User: The target is a bacterial protein containing a HicB-like antitoxin domain, and the binder is an antibody Fv. What is the site like?

Target: MRYSVLLEPVNEPEFQGYYYAHIPTLDLTTHGQGIEGALAAAQELIEAWIGEKRARGETVPVEAKSLIAQVEVSDALLRP

Starting binder: VH: EVQLVESGGGLVQPGGSLRLSCAASGFSFILDNMNWVRQAPGKGLEWVGQIGPKVLSYTTHYAESVKGRFTISRDDSKNSLYLQMNSLKTEDTAVYYCARQIVTSSGSIDYWGQGTTVTVSS VL: DIVMTQTPLSLSVTPGQPASISCKSSQSLDGVVIRNRLNWVLQKPGQSPQRLIYEVSKRASGVPDRFSGSGSGTDFTLKISRVEAEDVGVYYCMQNGMRYTFGQGTKLEIK

This is the structural model for those sequences.
């Protein structure tokens, strides 16, 4: 089973190289050092969270196949 | 019902040590980040630090004002959070709150304890 | 650290009138994945702090809809459409990045 993970660099100076990791289907967030560290933290969080849900007899959301795409918008709309 | 109850506050001289505890009930905080936040008399709120869950290897982060002097720990089997305070200064005088940070995308603090008072004076 | 600056620091309001509190951060709080890292916390007299608004504009459970939050980037606002006596206390904005910082607080009093 796969869950999508969205990664965003941490922009605080002491945490250069850290990434936030967000799992949209489960609405979970964690972080780690580097992309690999953030993905590993996300995997461990997902596994622990599913374990807690199942121990309580609760259902776990299953992710359908996901696509991520980008669209271009005018830079003029973002100008101060 | 979620409850956080701090204890261990008291009067201590500068340079002394004190250990605060926070007992959680009504939830298991095994997946949550746990925080300490303090409030000096007549002043605003100041974040002290955070400890992550076991899945994040109990990683800690501290405010610069306390780094090297304070240590946050937790015991998940007792559902308890701790703050060891060493080399205390008069500016550490405050009410200390323990606080739960949820694992959702916001990462917000959703529950606060009642606080325990630490007074550092000679 | 990210510095949070609130204005005003004190506010005296006639019951039934609106109130507005501004919060500015020293750097942008915008994100794509970790969205809206701006929160509002209320501390009523003699009580512990309580969550009021999270993710800029989402009300915590039990918070009346007369409270609303807005903003982006570095500029954020908390509004109370009609102030009531129970709203007295100190309002803090807070950012929750890797390290957390609070604004100085805004004391709301009834005139």
């Amino acid at each position: 089973m796969r869950y999508s993970v969205l990664l965003e660099p941490v922009n605080e100076p002491e945490f250069q190289g850290y990434y936030y990791a967000h799992i949209p289907t489960l609405d979970l967030t964690t972080h780690g050092q580097g992309i690999e560290g953030a993905l590993a933290a996300a995997q461990e969080l997902i596994e622990a969270w599913i374990g807690e849900k199942r121990a309580r007899g609760e259902t776990v959301p299953v992710e359908a196949k996901s696509l991520i795409a980008q669209v271009e918008v005018s830079d003029a709309l973002l100008r101060p | 019902e979620v409850q956080l109850v701090e204890s261990g506050g008291g009067l201590v001289q500068p340079g002394g040590s004190l250990r605060l505890s926070c007992a959680a009930s009504g939830f298991s905080f095994i997946l949550d980040n746990m925080n300490w936040v303090r409030q000096a008399p007549g002043k605003g709120l100041e974040w002290v630090g955070q400890i992550g869950p076991k899945v994040l290897s109990y990683t800690t982060h501290y405010a610069e004002s306390v780094k090297g002097r304070f240590t946050i720990s937790r015991d998940d089997s007792k559902n308890s959070l701790y703050l060891q305070m060493n080399s205390l200064k008069t500016e550490d005088t405050a009410v200390y709150y323990c606080a739960r940070q949820i694992v959702t995308s916001s990462g917000s603090i959703d529950y606060w304890g009642q606080g325990t008072t630490v007074t550092v004076s000679s | 650290d990210i510095v949070m600056t609130q204005t005003p620091l004190s506010l005296s309001v006639t019951p039934g009138q609106p109130a507005s509190i501004s919060c500015k951060s020293s750097q942008s709080l915008d994100g794509v994945v970790i969205r809206n890292r701006l929160n509002w916390v209320l501390q009523k007299p003699g009580q512990s702090p309580q969550r009021l608004i999270y993710e800029v504009s989402k009300r915590a459970s039990g918070v009346p809809d007369r409270f609303s939050g807005s903003g982006s980037g570095t500029d954020f606002t908390l509004k109370i459409s009609r102030v009531e006596a129970e709203d007295v206390g100190v309002y803090y904005c807070m950012q929750n990045g890797m390290r957390y910082t609070f604004g100085q607080g805004t004391k709301l009093e009834i005139k």

Expert: It spans strands carrying Glu8, Tyr20, Asp27, Thr29 and His31, a loop with Glu12, Glu14 and Phe15, and a helical face including Leu45, Trp49 and Glu52. Acidic groups thus mingle with hydrophobic patches. All structures and outcomes here are computed predictions, not laboratory measurements.

Binder residues take H: or L: for the heavy or light chain, target residues have no prefix, and numbering is sequential along each chain. Each mutant is compared with the template, the best design so far.

User: In CDR-H3, H:Ser105 hydrogen-bonds to Asp27. Does H:S105G disrupt association with the target?

Expert: No, association is predicted to improve, and this mutant becomes the template. The glycine backbone hydrogen-bonds to Asp27, including its main chain, and to Thr29, while L:Gln27 loses its bond to Asn11. Glycine's flexibility may help the loop meet the strand in this particular setting.

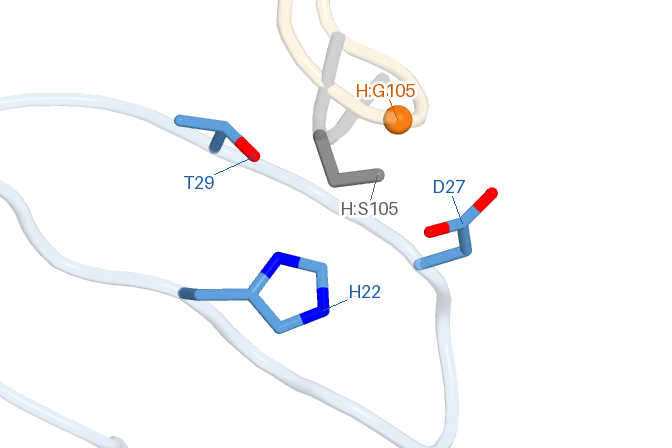
H:S105G beside His22, Asp27 and Thr29, with the old residue gray, the new one orange and target residues blue. These views use one predicted model apiece and draw its polar contacts as dashes; some don't hold up in repeat predictions, and the text doesn't count them.

User: H:Ile30 in CDR-H1 rests against Glu52. Is H:I30N predicted to bind less well than the template?

Expert: No, comparable binding is predicted, so the template stays. Asparagine only grazes Glu52, while H:Ser28 gains a hydrogen bond to Arg56 and CDR-L1 rearranges its packing. These shifts may offset one another.

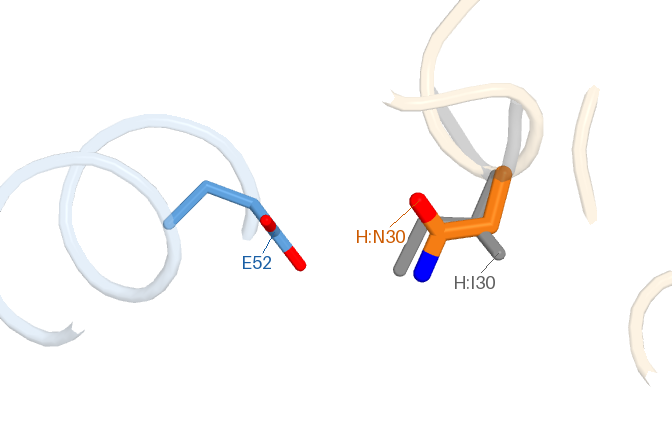
H:I30N beside target Glu52.

User: L:Asp30 in CDR-L1 just brushes Glu8. Suppose L:D30T were present. Would the binder be poorer?

Expert: No, it is modelled as about equally good, and the mutation is not kept. Threonine has no stable target contact, which suggests that the aspartate's charge near Glu8 costs little.

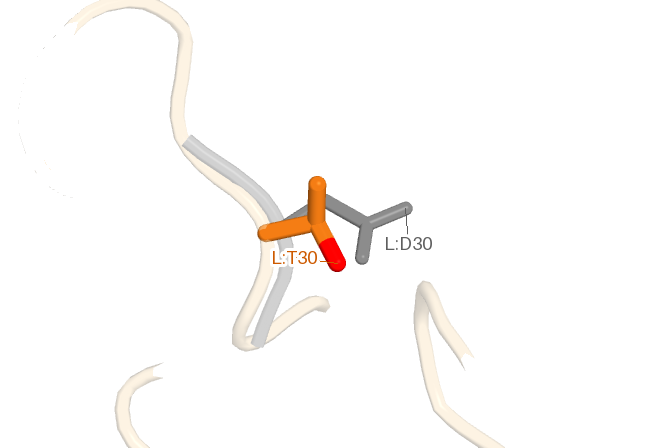
L:D30T, with no target residue near enough to draw.

User: H:Leu31 lies against Ala48, Trp49 and Glu52. Does H:L31V leave affinity intact?

Expert: Yes, predicted affinity is intact, and the template is unchanged. The shorter valine reaches only Ala48, so leucine's further reach along the helix seems dispensable.

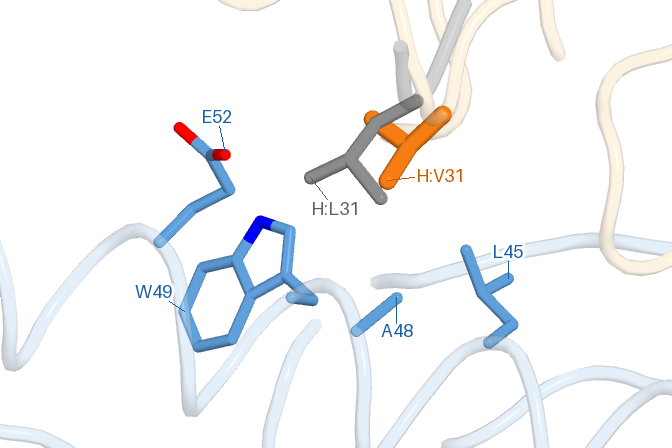
H:L31V with target Leu45, Ala48, Trp49 and Glu52.

User: L:Arg99 in CDR-L3 forms a salt bridge with Glu14, leans on Phe15 and has a backbone hydrogen bond to Glu12. Does L:R99N disrupt association?

Expert: Yes, association is predicted to weaken, so arginine stays. Asparagine keeps only a faint touch on Phe15, and neighbouring L:Met98 loses its hold on Glu12. A long, positive side chain probably suits this acidic loop better than a short, neutral one.

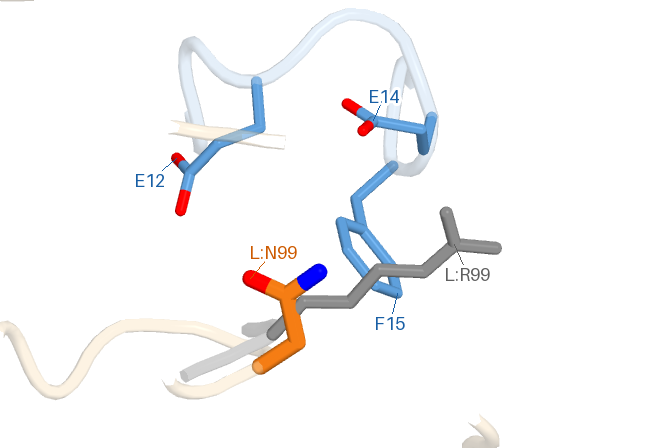
L:R99N with target Glu12, Glu14 and Phe15.

User: L:Met98 nestles among Val10, Glu12, Phe15, Tyr18, Tyr20 and His31, with backbone hydrogen bonds to Glu12 and Tyr20. Would one expect L:M98F to bind less well?

Expert: Yes, weaker binding is predicted, and methionine stays. Phenylalanine retains most of those neighbours but loses the packing against Glu12 and the bond to Tyr20, while H:Leu56 leaves Ala41. A rigid ring probably fits this pocket less comfortably than a flexible chain.

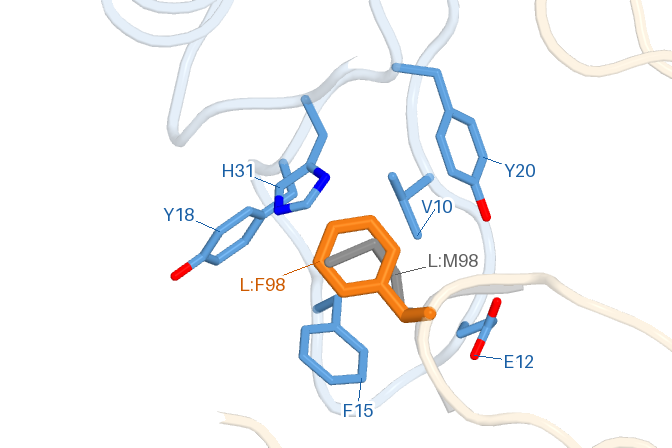
L:M98F among target Val10, Glu12, Phe15, Tyr18, Tyr20 and His31.

User: H:Pro53 in CDR-H2 has no stable target contact. Would H:P53N make a poorer binder?

Expert: No, a better one by prediction, and it becomes the template. Asparagine itself scarcely reaches Leu45, but H:Val55 now meets Ala41 and Leu45, and H:Leu56 moves from Ala41 to His31. L:Met98 loses contact with Tyr18. The benefit looks indirect: removing proline's backbone constraint may let the loop seat its other side chains better.

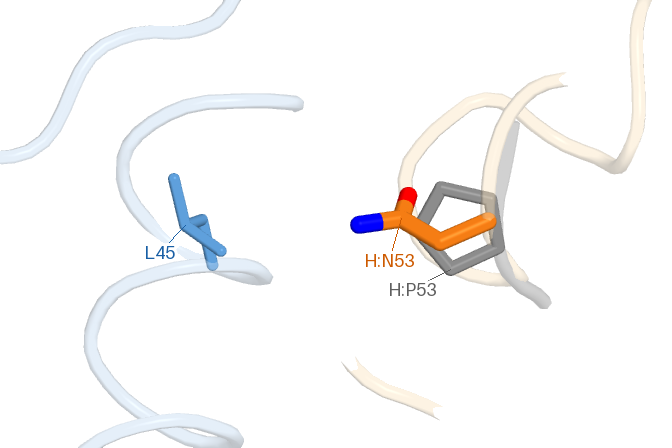
H:P53N near target Leu45.

User: L:Val32 makes a backbone hydrogen bond to Glu8. Does affinity survive L:V32K?

Expert: Yes, computed affinity holds level, and the template stays. Lysine makes the same bond without adding a salt bridge, so the main chain seems to be what counts.

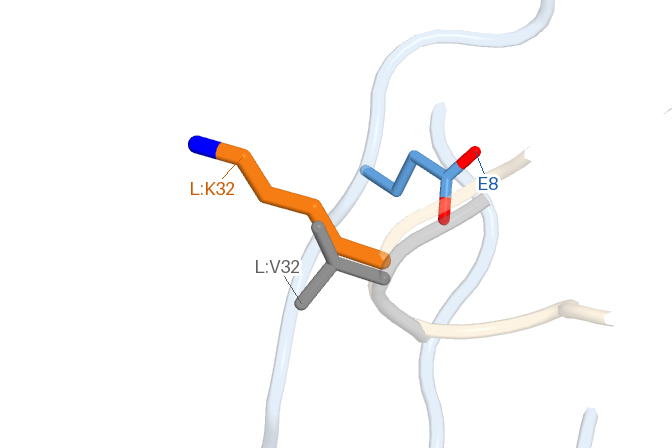
L:V32K beside target Glu8.

User: The H:Gly105 backbone bonds to Asp27 and Thr29. Does H:G105H disrupt association?

Expert: No, predicted association is unaffected, and glycine remains. Histidine keeps a backbone bond to Asp27 but loses the main-chain pairing and the Thr29 bond. H:Thr104 settles against Asp27, perhaps compensating, although the negatively charged L:Glu55 also draws near that aspartate.

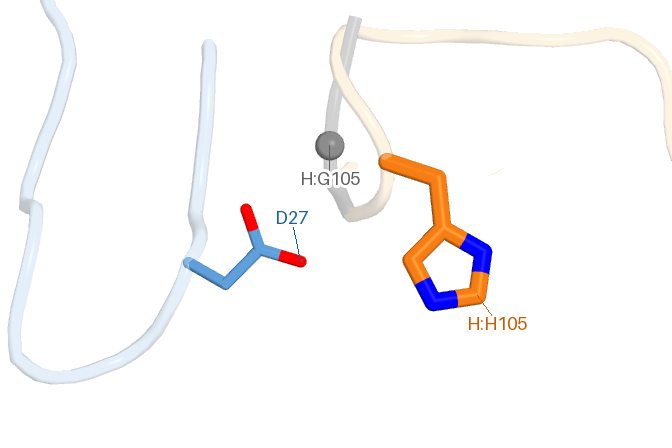
H:G105H beside target Asp27.

User: H:Leu56 sits against His31. Would H:L56A be expected to bind less well?

Expert: Yes, weaker binding is predicted, so leucine is retained. Alanine makes no lasting contact, and H:Glu64 comes close to Glu14, another negative charge. The position probably needs enough hydrophobic length to reach the histidine ring.

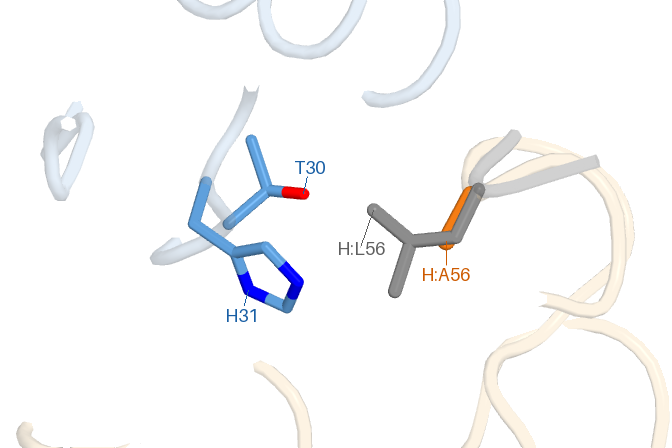
H:L56A with target Thr30 and His31.

User: H:Ser28 in CDR-H1 hydrogen-bonds to Glu52. Suppose H:S28G were present. Would binding suffer?

Expert: No, it is predicted to be about as good as before, and the template stands. Glycine makes no stable contact, and H:Ile30 also slips off Glu52, suggesting that this glutamate contributes little.

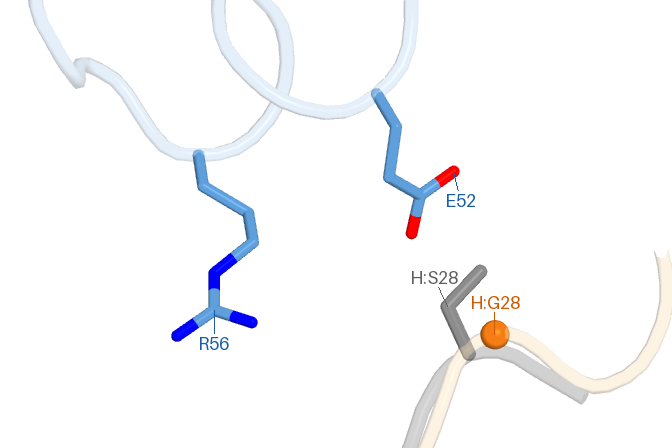
H:S28G with target Glu52 and Arg56.

User: H:G105S would restore serine where glycine bonds to Asp27 and Thr29. Does that leave affinity intact?

Expert: Yes, modelled affinity is intact, though the template keeps glycine. Like histidine, serine retains a backbone bond to Asp27, with H:Thr104 and L:Glu55 approaching that residue. Glycine's earlier advantage may depend on context, since H:Asn53 is now present, but the contacts do not explain how.

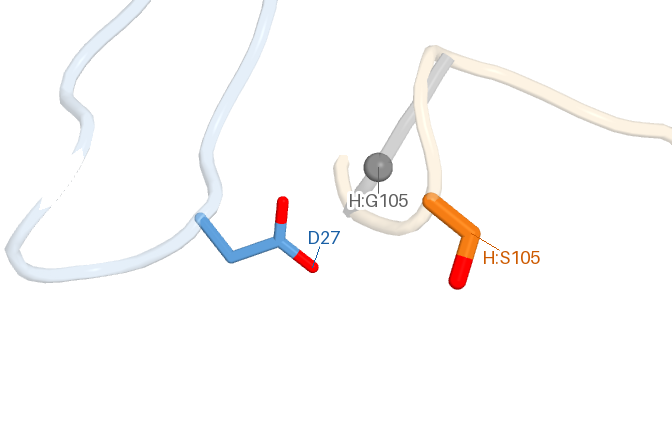
H:G105S beside target Asp27.

User: H:Val55 in CDR-H2 contacts Ala41, Glu44 and Leu45. Does H:V55A disrupt association?

Expert: No, the prediction is stronger association, and this mutant becomes the template. Alanine gives up Ala41 but keeps Glu44 and Leu45, while H:Ser28 gains packing against Glu52 and L:Ile34 against His22. A smaller side chain may let the antibody settle more easily against the helix.

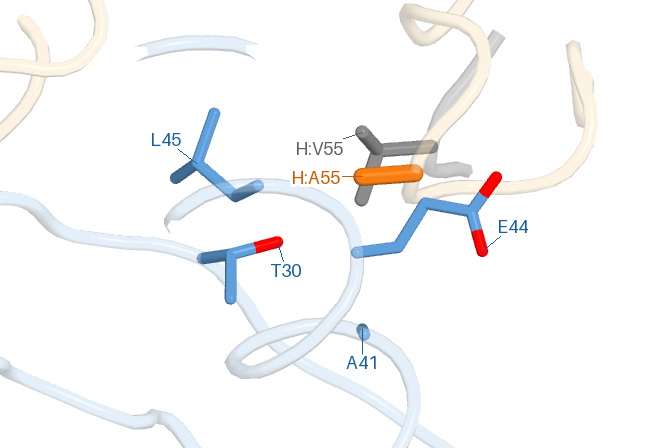
H:V55A with target Thr30, Ala41, Glu44 and Leu45.

User: H:Thr104 in CDR-H3 only skims Asp27 and Leu28. Would one expect H:T104Y to bind less well?

Expert: No, comparable binding is expected, and threonine stays. Tyrosine lies against Leu28 and Trp49 and hydrogen-bonds to the latter. The cost of ordering and desolvating a large side chain may cancel those gains.

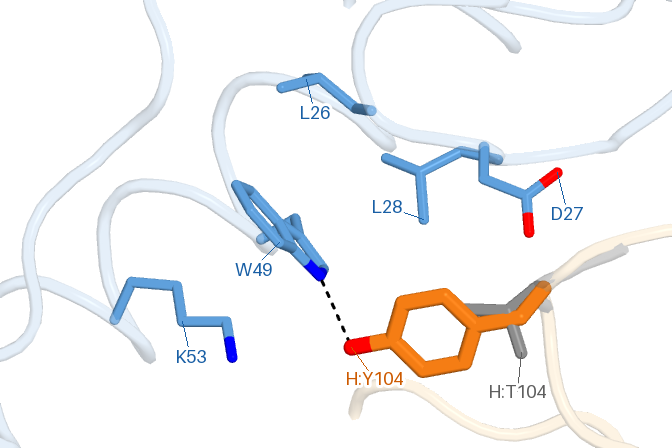
H:T104Y with target Leu26, Asp27, Leu28, Trp49 and Lys53.

User: H:Ile30 still rests on Glu52. Would the binder be poorer with H:I30S?

Expert: No, it is computed to be about as good, leaving the template as it is. Serine hardly reaches Glu52, and some light-chain contacts shift. As with asparagine, hydrophobic bulk appears unnecessary here.

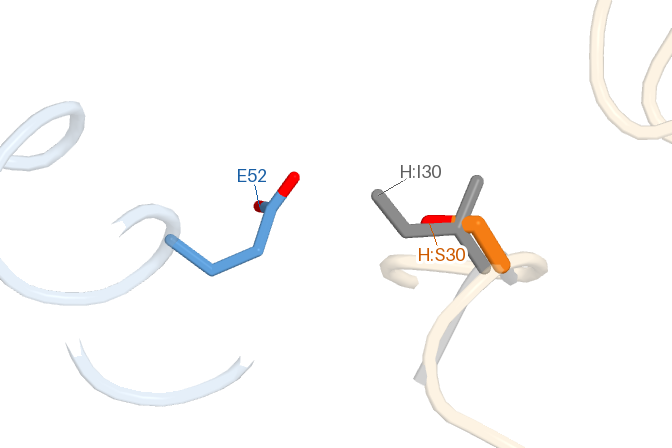
H:I30S beside target Glu52.

User: L:Arg37 in CDR-L1 lies against Tyr20. Does L:R37K preserve affinity?

Expert: Yes, predicted affinity is preserved, and arginine stays. Lysine only brushes Tyr20, so close packing there seems optional. Both residues are positive, which leaves the importance of charge untested.

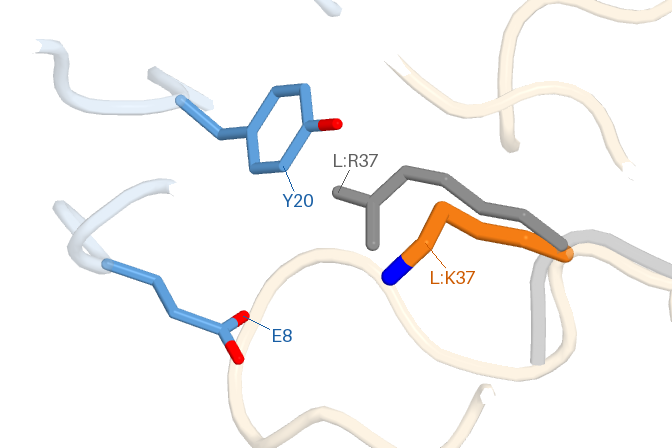
L:R37K with target Glu8 and Tyr20.

User: Given the backbone bond from L:Val32 to Glu8, does L:V32P disrupt association?

Expert: No, modelled association is unaffected, and the template holds. Proline, which lacks a backbone NH, trades the bond for packing against Glu8. L:Val33 and L:Ile34 still bond to that glutamate, which may be enough.

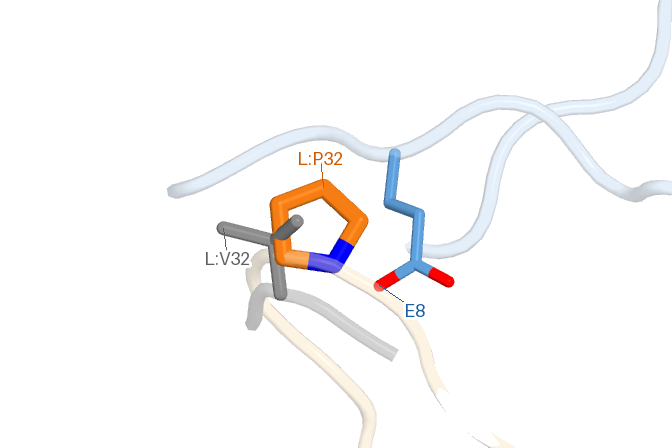
L:V32P beside target Glu8.

User: H:Thr104 lightly touches Asp27 and Leu28. Is H:T104K predicted to bind less well?

Expert: No, similar binding is expected, and the mutation is not adopted. Lysine runs along Asp27 and Leu28 and hydrogen-bonds to the Leu26 backbone, without forming a salt bridge. As with tyrosine, extra contact here seems to bring no net benefit.

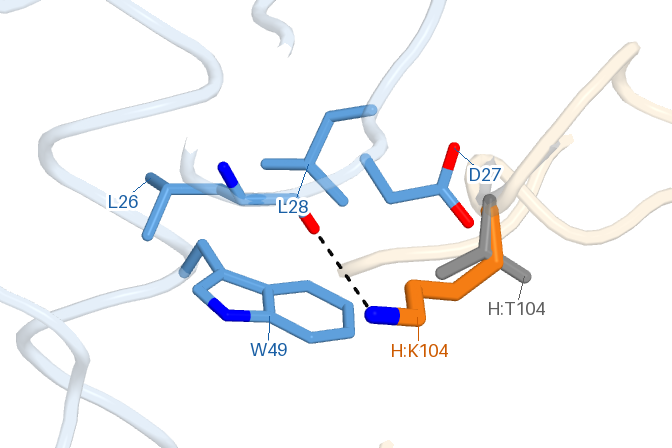
H:T104K with target Leu26, Asp27, Leu28 and Trp49.

User: Which design is best overall?

Expert: The one carrying H:S105G, H:P53N and H:V55A. It is predicted to bind far better than the start, and its interface is modelled with confidence.

Its sequence: VH: EVQLVESGGGLVQPGGSLRLSCAASGFSFILDNMNWVRQAPGKGLEWVGQIGNKALSYTTHYAESVKGRFTISRDDSKNSLYLQMNSLKTEDTAVYYCARQIVTGSGSIDYWGQGTTVTVSS VL: DIVMTQTPLSLSVTPGQPASISCKSSQSLDGVVIRNRLNWVLQKPGQSPQRLIYEVSKRASGVPDRFSGSGSGTDFTLKISRVEAEDVGVYYCMQNGMRYTFGQGTKLEIK

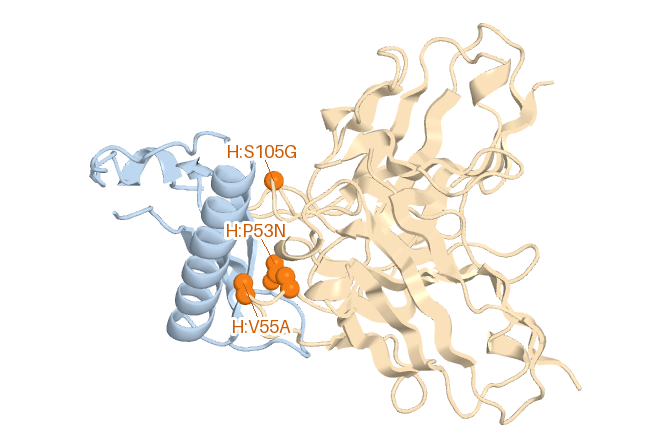
The final complex, with the target pale blue, the binder pale orange and side chains that differ from the start as orange spheres.

User: What does this target want from a binder?

Expert: The predictions favor flexible methionine at L:98 in the aromatic pocket, long, positive arginine at L:99 by the acidic loop, and leucine's hydrophobic reach at H:56 against His31. Near the helix, they prefer small alanine to valine at H:55, and asparagine to proline at H:53.

Backbone hydrogen bonds hold the strands, with CDR-L1 at Glu8 and H:Val103 and H:Gly105 at Thr29 and Asp27. Glycine helps at H:105 in the starting design, though serine and histidine match it once H:Asn53 is present. Positions H:28, H:30, H:31, H:104, L:30, L:32 and L:37 tolerate the substitutions tried without gaining from them.

The predictions argue against a rigid ring at L:98, a short neutral side chain at L:99, and trimming H:Leu56 to alanine.